# Fitting a helical minibinder to a Lactococcus transcriptional regulator

The target, from a Lactococcus transcriptional regulator: MKFNIINAIRTNNFNDPDIQNKLISSWNDNQNLVKEAFTMGKTVFGVYHEYESNYKGDYSFSIGIEDFLKGKYDCSSYAWKKYEIDTSDKLGILNTWKIIWDAEEKGNLTRIYDFDLEVYDPNGKIYILVAYR

The starting binder, 82 residues long: MSKKKRFVFLLFLFVLLSLFPIILAYMAKEDEDDEDNSDDLHKALEDYKDDFKEYAKEEGDFDDEEFEELIENLKKIIDSFR

Structure prediction before any mutation:
Amino acid sequence: MKFNIINAIRTNNFNDPDIQNKLISSWNDNQNLVKEAFTMGKTVFGVYHEYESNYKGDYSFSIGIEDFLKGKYDCSSYAWKKYEIDTSDKLGILNTWKIIWDAEEKGNLTRIYDFDLEVYDPNGKIYILVAYR
Amino acid sequence: MSKKKRFVFLLFLFVLLSLFPIILAYMAKEDEDDEDNSDDLHKALEDYKDDFKEYAKEEGDFDDEEFEELIENLKKIIDSFR
């Protein structure tokens, strides 16, 4: 999979009081491009990247749009731990990130922290890809 | 707000944010040009409220009043979508 990002914001999960506005504005301001991408049958990404350290540090969030021919971001560079989201579970995204962070804290997952993805396909399938070694 | 409660709030925010691309994918399939997806997000928040409440009480030590305040904050965020 290859994709390009269409925006970037900088935030921190634990010490940025503006995080909700930044994340919401990312999706809201780009909603027409995202809808257009889905209409064309393209996958859309929530992209977590440019990590200062780990999930406790500063990071960038971007929206990514699939671009097979000209994508600057290339998923083939890493091994990925894939977490498929059961869409019938209203807390599925939340529970999955908790599983990832718990595994990392216990030493059962060693993350690369280059970029990690929430993947949204045009048919409603959702999964998380975490780069690991 | 305690660190536990802030963490719970952030997780709920991420859940609601994940609904944005899902709603947009649905609109694209139905060829809808609906300009107002905040109503869909409000409905999703109401649909998720009981699951959120259980999680907030167990993981974040929220009481009923604190949980209602959290929900009101999430609604205000949704309302800021233009």

The site is largely hydrophobic, lined by the target's L23, I24, W27, F38, I93, L94, W101 and Y120, among others. Binder helix 1 lies along it, helix 2 meets the target's K90, L91 and K98, and helix 3 rests against its Q20 and I24.

Nothing here is measured in a lab: every structure and outcome is a computed prediction. Each mutant is built on, and compared with, the best design so far, called the template. Substitutions always refer to binder residues.

## Helix 1 and its flanking helices

F14 in helix 1 packs against the target's L23, and L17 against its L23 and I24. How do F14M and L17R affect recognition?

Result: Predicted recognition suffers badly, and the mutant has no reliable placement. Putting a charge on a hydrophobic patch is a plausible cause, though losing the aromatic ring may also matter.

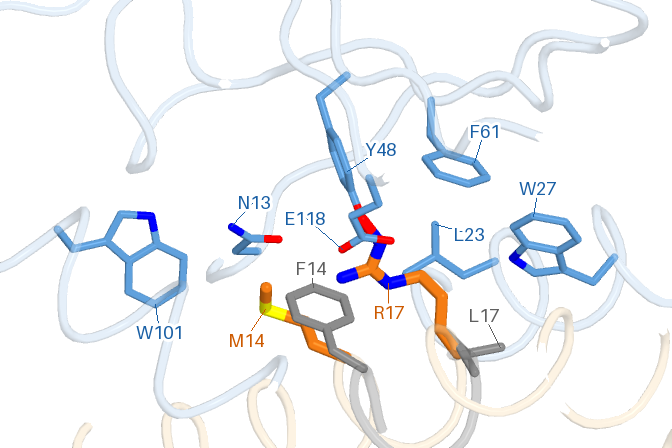
F14M and L17R near the target's L23, W27 and W101, with old side chains gray, new ones orange and target residues blue. Here and below, any dashes link polar atoms that lie close in one sampled model; a bond that most other predictions lack is treated as absent in the text.

I22 in helix 1 touches the target's I126, while loop residue D61 has no lasting contact. After I22Q and D61G, how well does the binder bind?

Result: Better, by prediction, so this mutant becomes the template. Q22 still meets I126, and G61 stays off the target. The contacts do not explain the gain or show which substitution provides it.

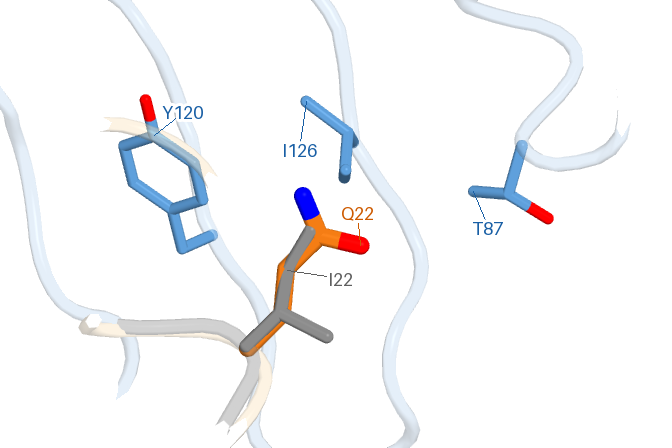
I22Q beside the target's T87, Y120 and I126.

L11 in helix 1 sits against the target's L94 and W101; S80 in helix 3 makes no steady contact. Do L11W and S80M loosen the binder's hold?

Result: Yes, the predicted hold is far weaker, with no convincing bound arrangement. Tryptophan may be too bulky for leucine's space, but this pair alone cannot establish that.

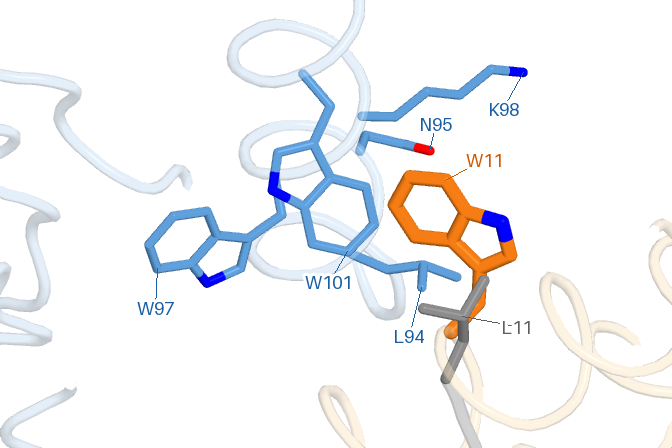
L11W among the target's L94, W97, K98 and W101.

K57 in helix 2 stays clear of the target, and I77 in helix 3 packs against the target's Q20 and I24. What do K57I and I77L do to recognition?

Result: Predicted recognition improves, and both substitutions join the template. I57 remains out of contact and L77 keeps the same partners, while the binder's S80 and R82 gain backbone hydrogen bonds with the target's N28. Leucine favors helices more than isoleucine does and may settle this end of the chain, though either substitution could be responsible.

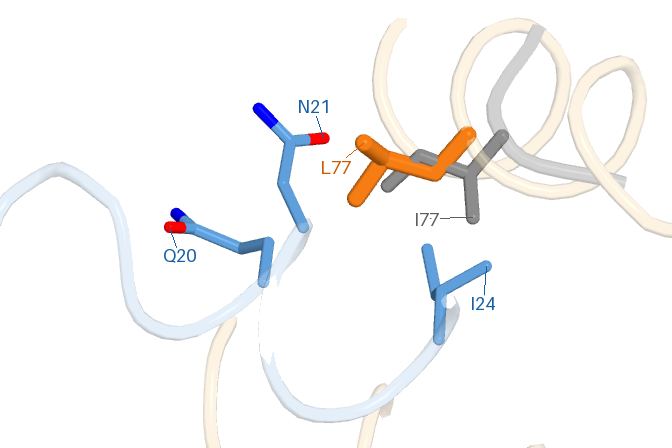
I77L beside the target's Q20, N21 and I24.

In helix 1, F12 rests on the target's L94 and M27 on its K35. How well does a mutant with F12H and M27R bind?

Result: Probably far less well, as no dependable complex is predicted. Histidine is a more polar partner for L94, and arginine brings positive charge next to a lysine, so both are suspects.

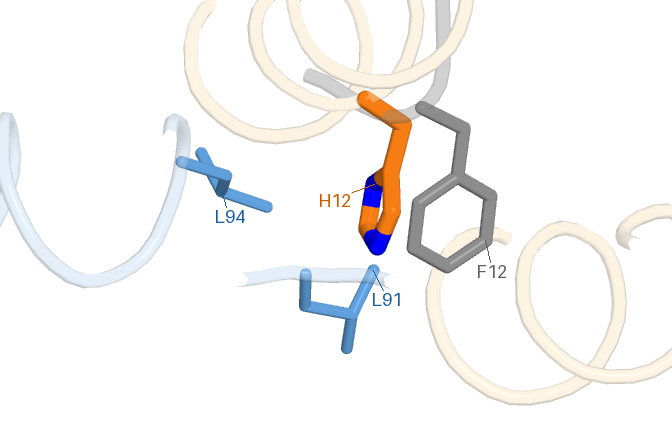
F12H near the target's L91 and L94.

## Around the target's I24, W27 and F38

F20 in helix 1 contacts the target's W27 and Q31, and F81 in the binder's tail touches the target's I24. Do F20L and F81Y weaken the hold?

Result: No, the predicted hold is about the same, and the template stays. L20 keeps W27 but lets go of Q31, while Y81 reaches W27 and N28 as well as I24. These conservative changes may each be tolerated, or may offset one another.

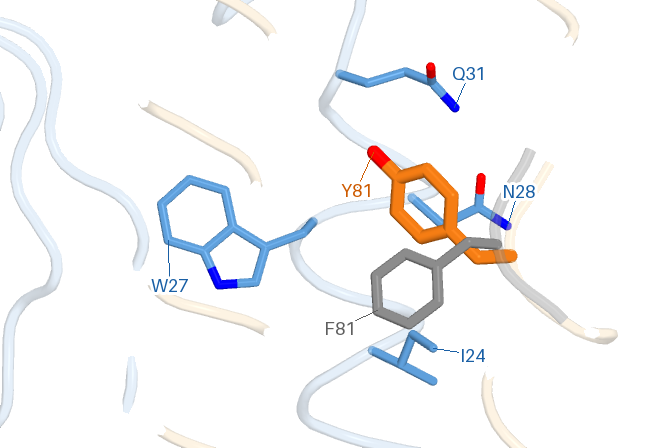
F81Y with the target's I24, W27, N28 and Q31.

L17 now packs against the target's L23, I24 and W27. D47 in helix 2 makes a salt bridge and a backbone hydrogen bond with the target's K90. How does recognition respond to L17V and D47W?

Result: It falls sharply in the prediction. V17 no longer reaches W27, and W47 keeps the backbone bond but trades the salt bridge for packing. Nearby in helix 1, R6 and L10 pick up the target's F14, but F7 loses it, L10 loses I19 and L11 loses W101. The shorter side chain and the missing charge could both contribute.

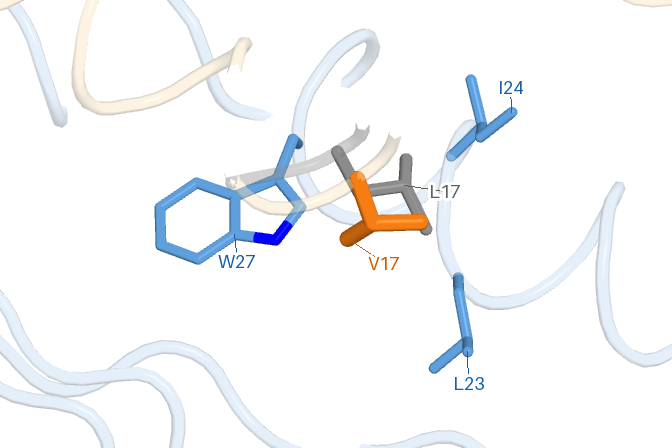
L17V facing the target's L23, I24 and W27.

In helix 1, F7 lies against the target's F14 and W101, and A25 against its F38. With F7V and A25F, how well does the binder bind?

Result: About as well as before, by prediction, so neither is kept. F25 extends beyond F38 to the target's P122, N123 and G124, while V7 loses W101. Elsewhere, the binder's R6 and L10 gain contacts, but its L10, F14 and F20 also shed some. Added packing at one end may balance losses at the other.

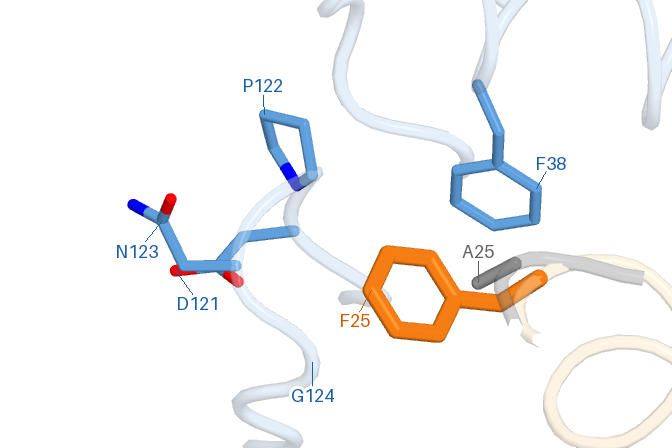
A25F beside the target's F38, P122, N123 and G124.

S80 in helix 3 now forms a backbone hydrogen bond with the target's N28. Does S80M on its own reduce the hold?

Result: No, the predicted hold becomes firmer, and this is the new template. M80 gives up that bond and packs against the target's N21 and I24, while the binder's S18 picks up I93. The long, flexible side chain probably covers hydrophobic surface that serine cannot reach. This also points to L11W as the problem in the earlier pairing.

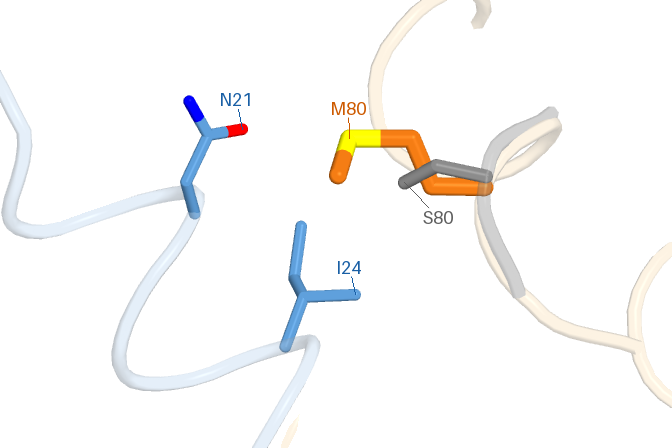
S80M next to the target's N21 and I24.

## Along helix 1 and out to the tail

In this template, the binder's F14 touches the target's N13 and L23, and L17 touches its L23 and I24. What do F14M and L17R do to recognition here?

Result: Predicted recognition again drops steeply, with no trustworthy binding position. The gains made elsewhere apparently cannot make up for disturbing the packing around L23.

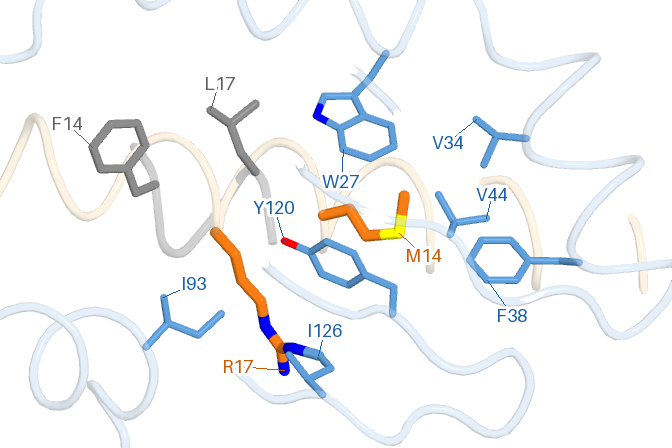
F14M and L17R, shown with the target's W27, F38, I93 and Y120.

A28 in helix 1 meets the target's F38 and T39. The terminal R82 packs against the target's N28 and shares a backbone hydrogen bond with it. After A28I and R82S, how well does the binder bind?

Result: Probably much less well; the prediction finds no secure fit. Branched isoleucine may crowd a spot suited to alanine, and serine offers less packing surface than arginine. Their effects cannot be separated.

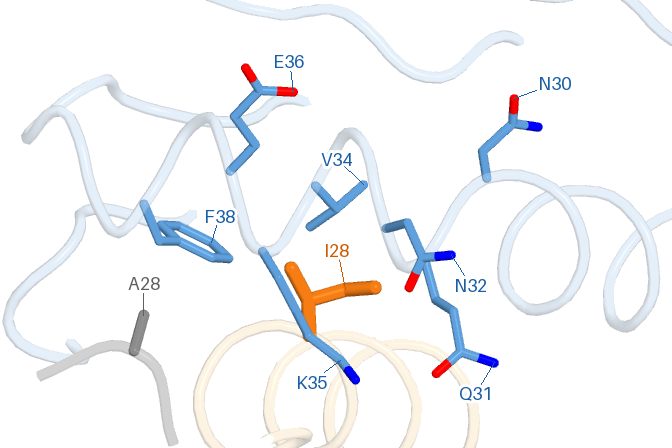
A28I overlaid on the template's pose, near the target's V34, K35 and F38.

L11 still contacts the target's L94 and W101, and R82 its N28. Do L11W and R82Q lessen the hold?

Result: Yes, the predicted hold is greatly reduced, and the binder's placement is uncertain. Both mutants carrying W11 behave this way, which supports crowding as the cause, although R82Q may add to it.

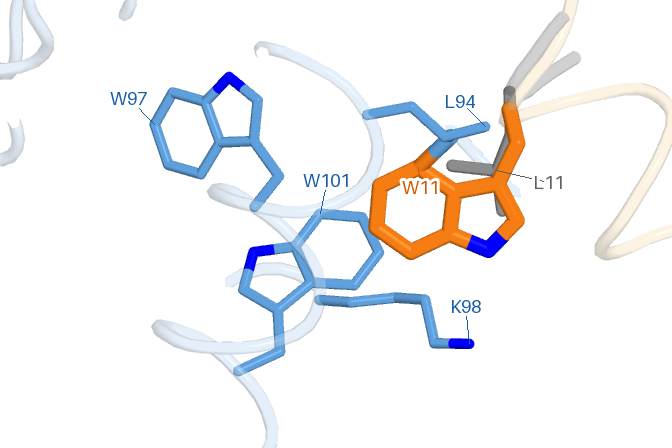
L11W with the target's L94, W97, K98 and W101.

S18, midway along helix 1, sits against the target's I93 and Y120. How does S18K alone affect recognition?

Result: Predicted recognition is far poorer, with no reliable complex. Here one substitution is enough. The site seems to need a compact residue that fits the helix, whereas lysine brings length and charge into a tight space.

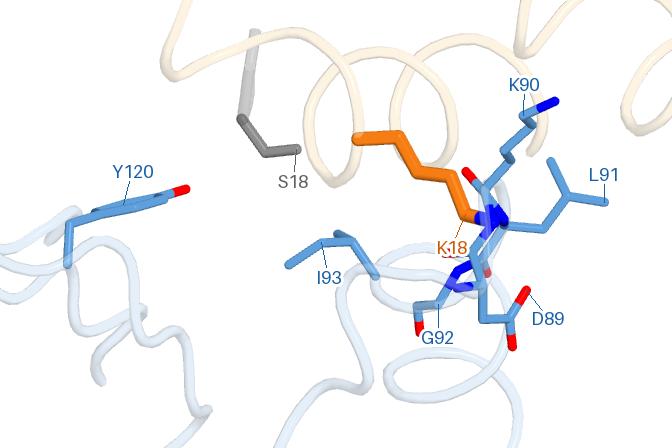
S18K overlaid on the template's pose, near the target's K90, I93 and Y120.

L17 lies on the target's L23 and I24, and P21, a helical turn later, on its W27, F38 and Y120. How well does the binder bind with L17R and P21V?

Result: Less well, by prediction, so the template stands. V21 keeps proline's partners. R17 leaves L23 and I24 to pack against the target's W27, hydrogen bond with its Y48 and form a salt bridge with its E118. These polar contacts may not repay the lost hydrophobic packing, though P21V could also carry a cost. The milder drop suggests that F14M contributes to the earlier collapses, or that V21 helps accommodate arginine.

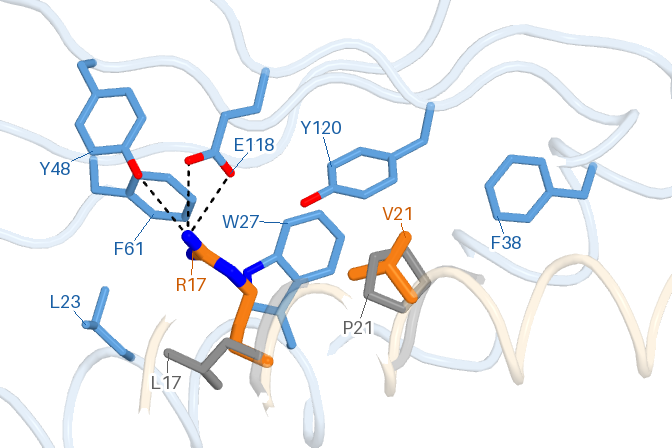
L17R and P21V among the target's W27, F38, Y48, E118 and Y120.

S18 contacts the target's I93 and Y120, while E59 in helix 2 only grazes its K98. Do S18P and E59D weaken the hold?

Result: Yes, the predicted hold is much weaker. P18 keeps serine's partners and D59 has no lasting contact, but the binder shifts. Its F14 moves onto the target's L94, W97 and W101, while F7 loses the target's F14 and W101, and L10 loses I19. Proline lacks the backbone NH that a helix uses, so it may distort helix 1, though E59D is not ruled out.

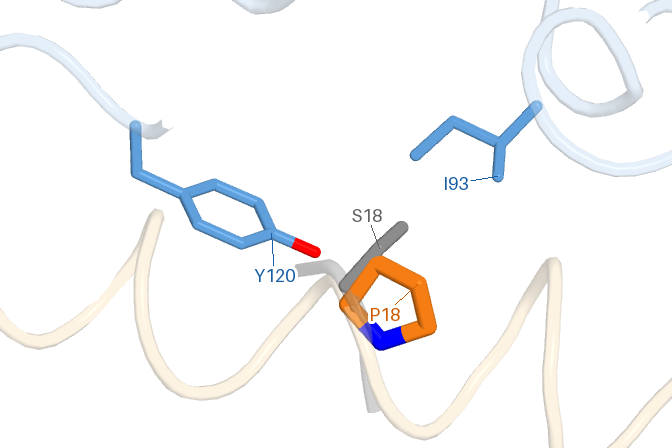
S18P beside the target's I93 and Y120.

P21 nestles among the target's W27, F38 and Y120, and L77 in helix 3 covers its Q20 and I24. What happens to recognition with P21E and L77A?

Result: It suffers severely in the prediction, leaving no credible docked position. Glutamate would bury a charge among aromatic rings, and alanine removes most of the packing surface at position 77. Either could be enough.

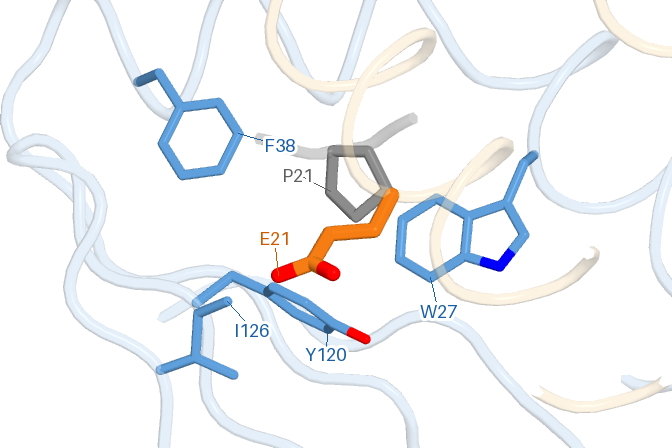
P21E overlaid on the template's pose, among the target's W27, F38, Y120 and I126.

Late in helix 1, L24 packs against the target's Q31, V34, K35 and F38, and A28 against its F38 and T39. After L24Y and A28N, how well does the binder bind?

Result: Probably far less well, with no well-defined complex predicted. Both replacements are larger and more polar. Like A28I, this hints at limited room at position 28, though neither substitution there is tested alone.

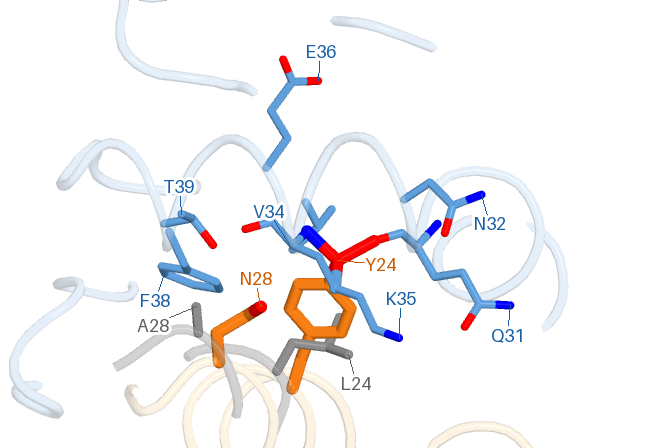
L24Y and A28N near the target's Q31, V34, K35, F38 and T39.

## The whole interface

The best design carries I22Q, K57I, D61G, I77L and S80M. It is predicted to bind far better than the start, with a confidently modelled interface.

Its sequence: MSKKKRFVFLLFLFVLLSLFPQILAYMAKEDEDDEDNSDDLHKALEDYKDDFKEYAIEEGGFDDEEFEELIENLKKLIDMFR

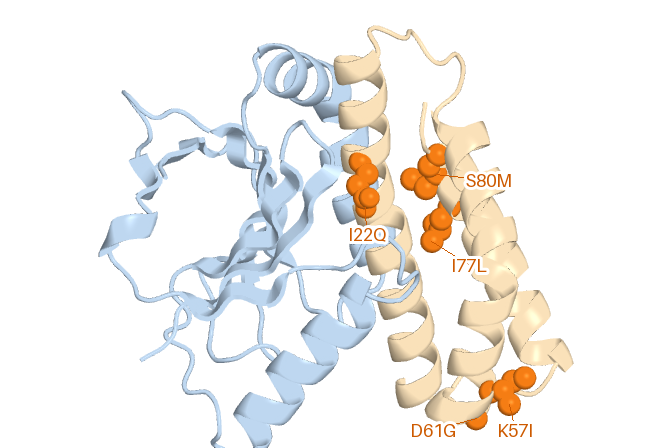
The final complex, with the target pale blue, the binder pale orange and side chains that differ from the start as orange spheres.

The predictions favor a close-fitting, mostly hydrophobic face on binder helix 1. That means leucine at 11 against the target's L94 and W101, phenylalanines at 12 and 14 against L94 and L23 respectively, and leucine at 17 against L23 and I24. Further along, they favor a small serine at 18 beside I93 and Y120, and proline at 21, leucine at 24 and alanine at 28 around the target's F38.

On the flanks, the favored design keeps the binder's D47 paired with the target's K90 and Y55 with K98, and covers the target's I24 with L77, M80 and F81. Methionine at 80 is the only gain traced to a single substitution.

The predictions disfavor lysine at 18 most directly. Paired substitutions also argue against charge at 17 or 21, proline at 18, and extra bulk at 11, 24 or 28. Positions 7, 20, 25 and 81 look more forgiving, although extra contacts there bring no net predicted gain in the pairs tried.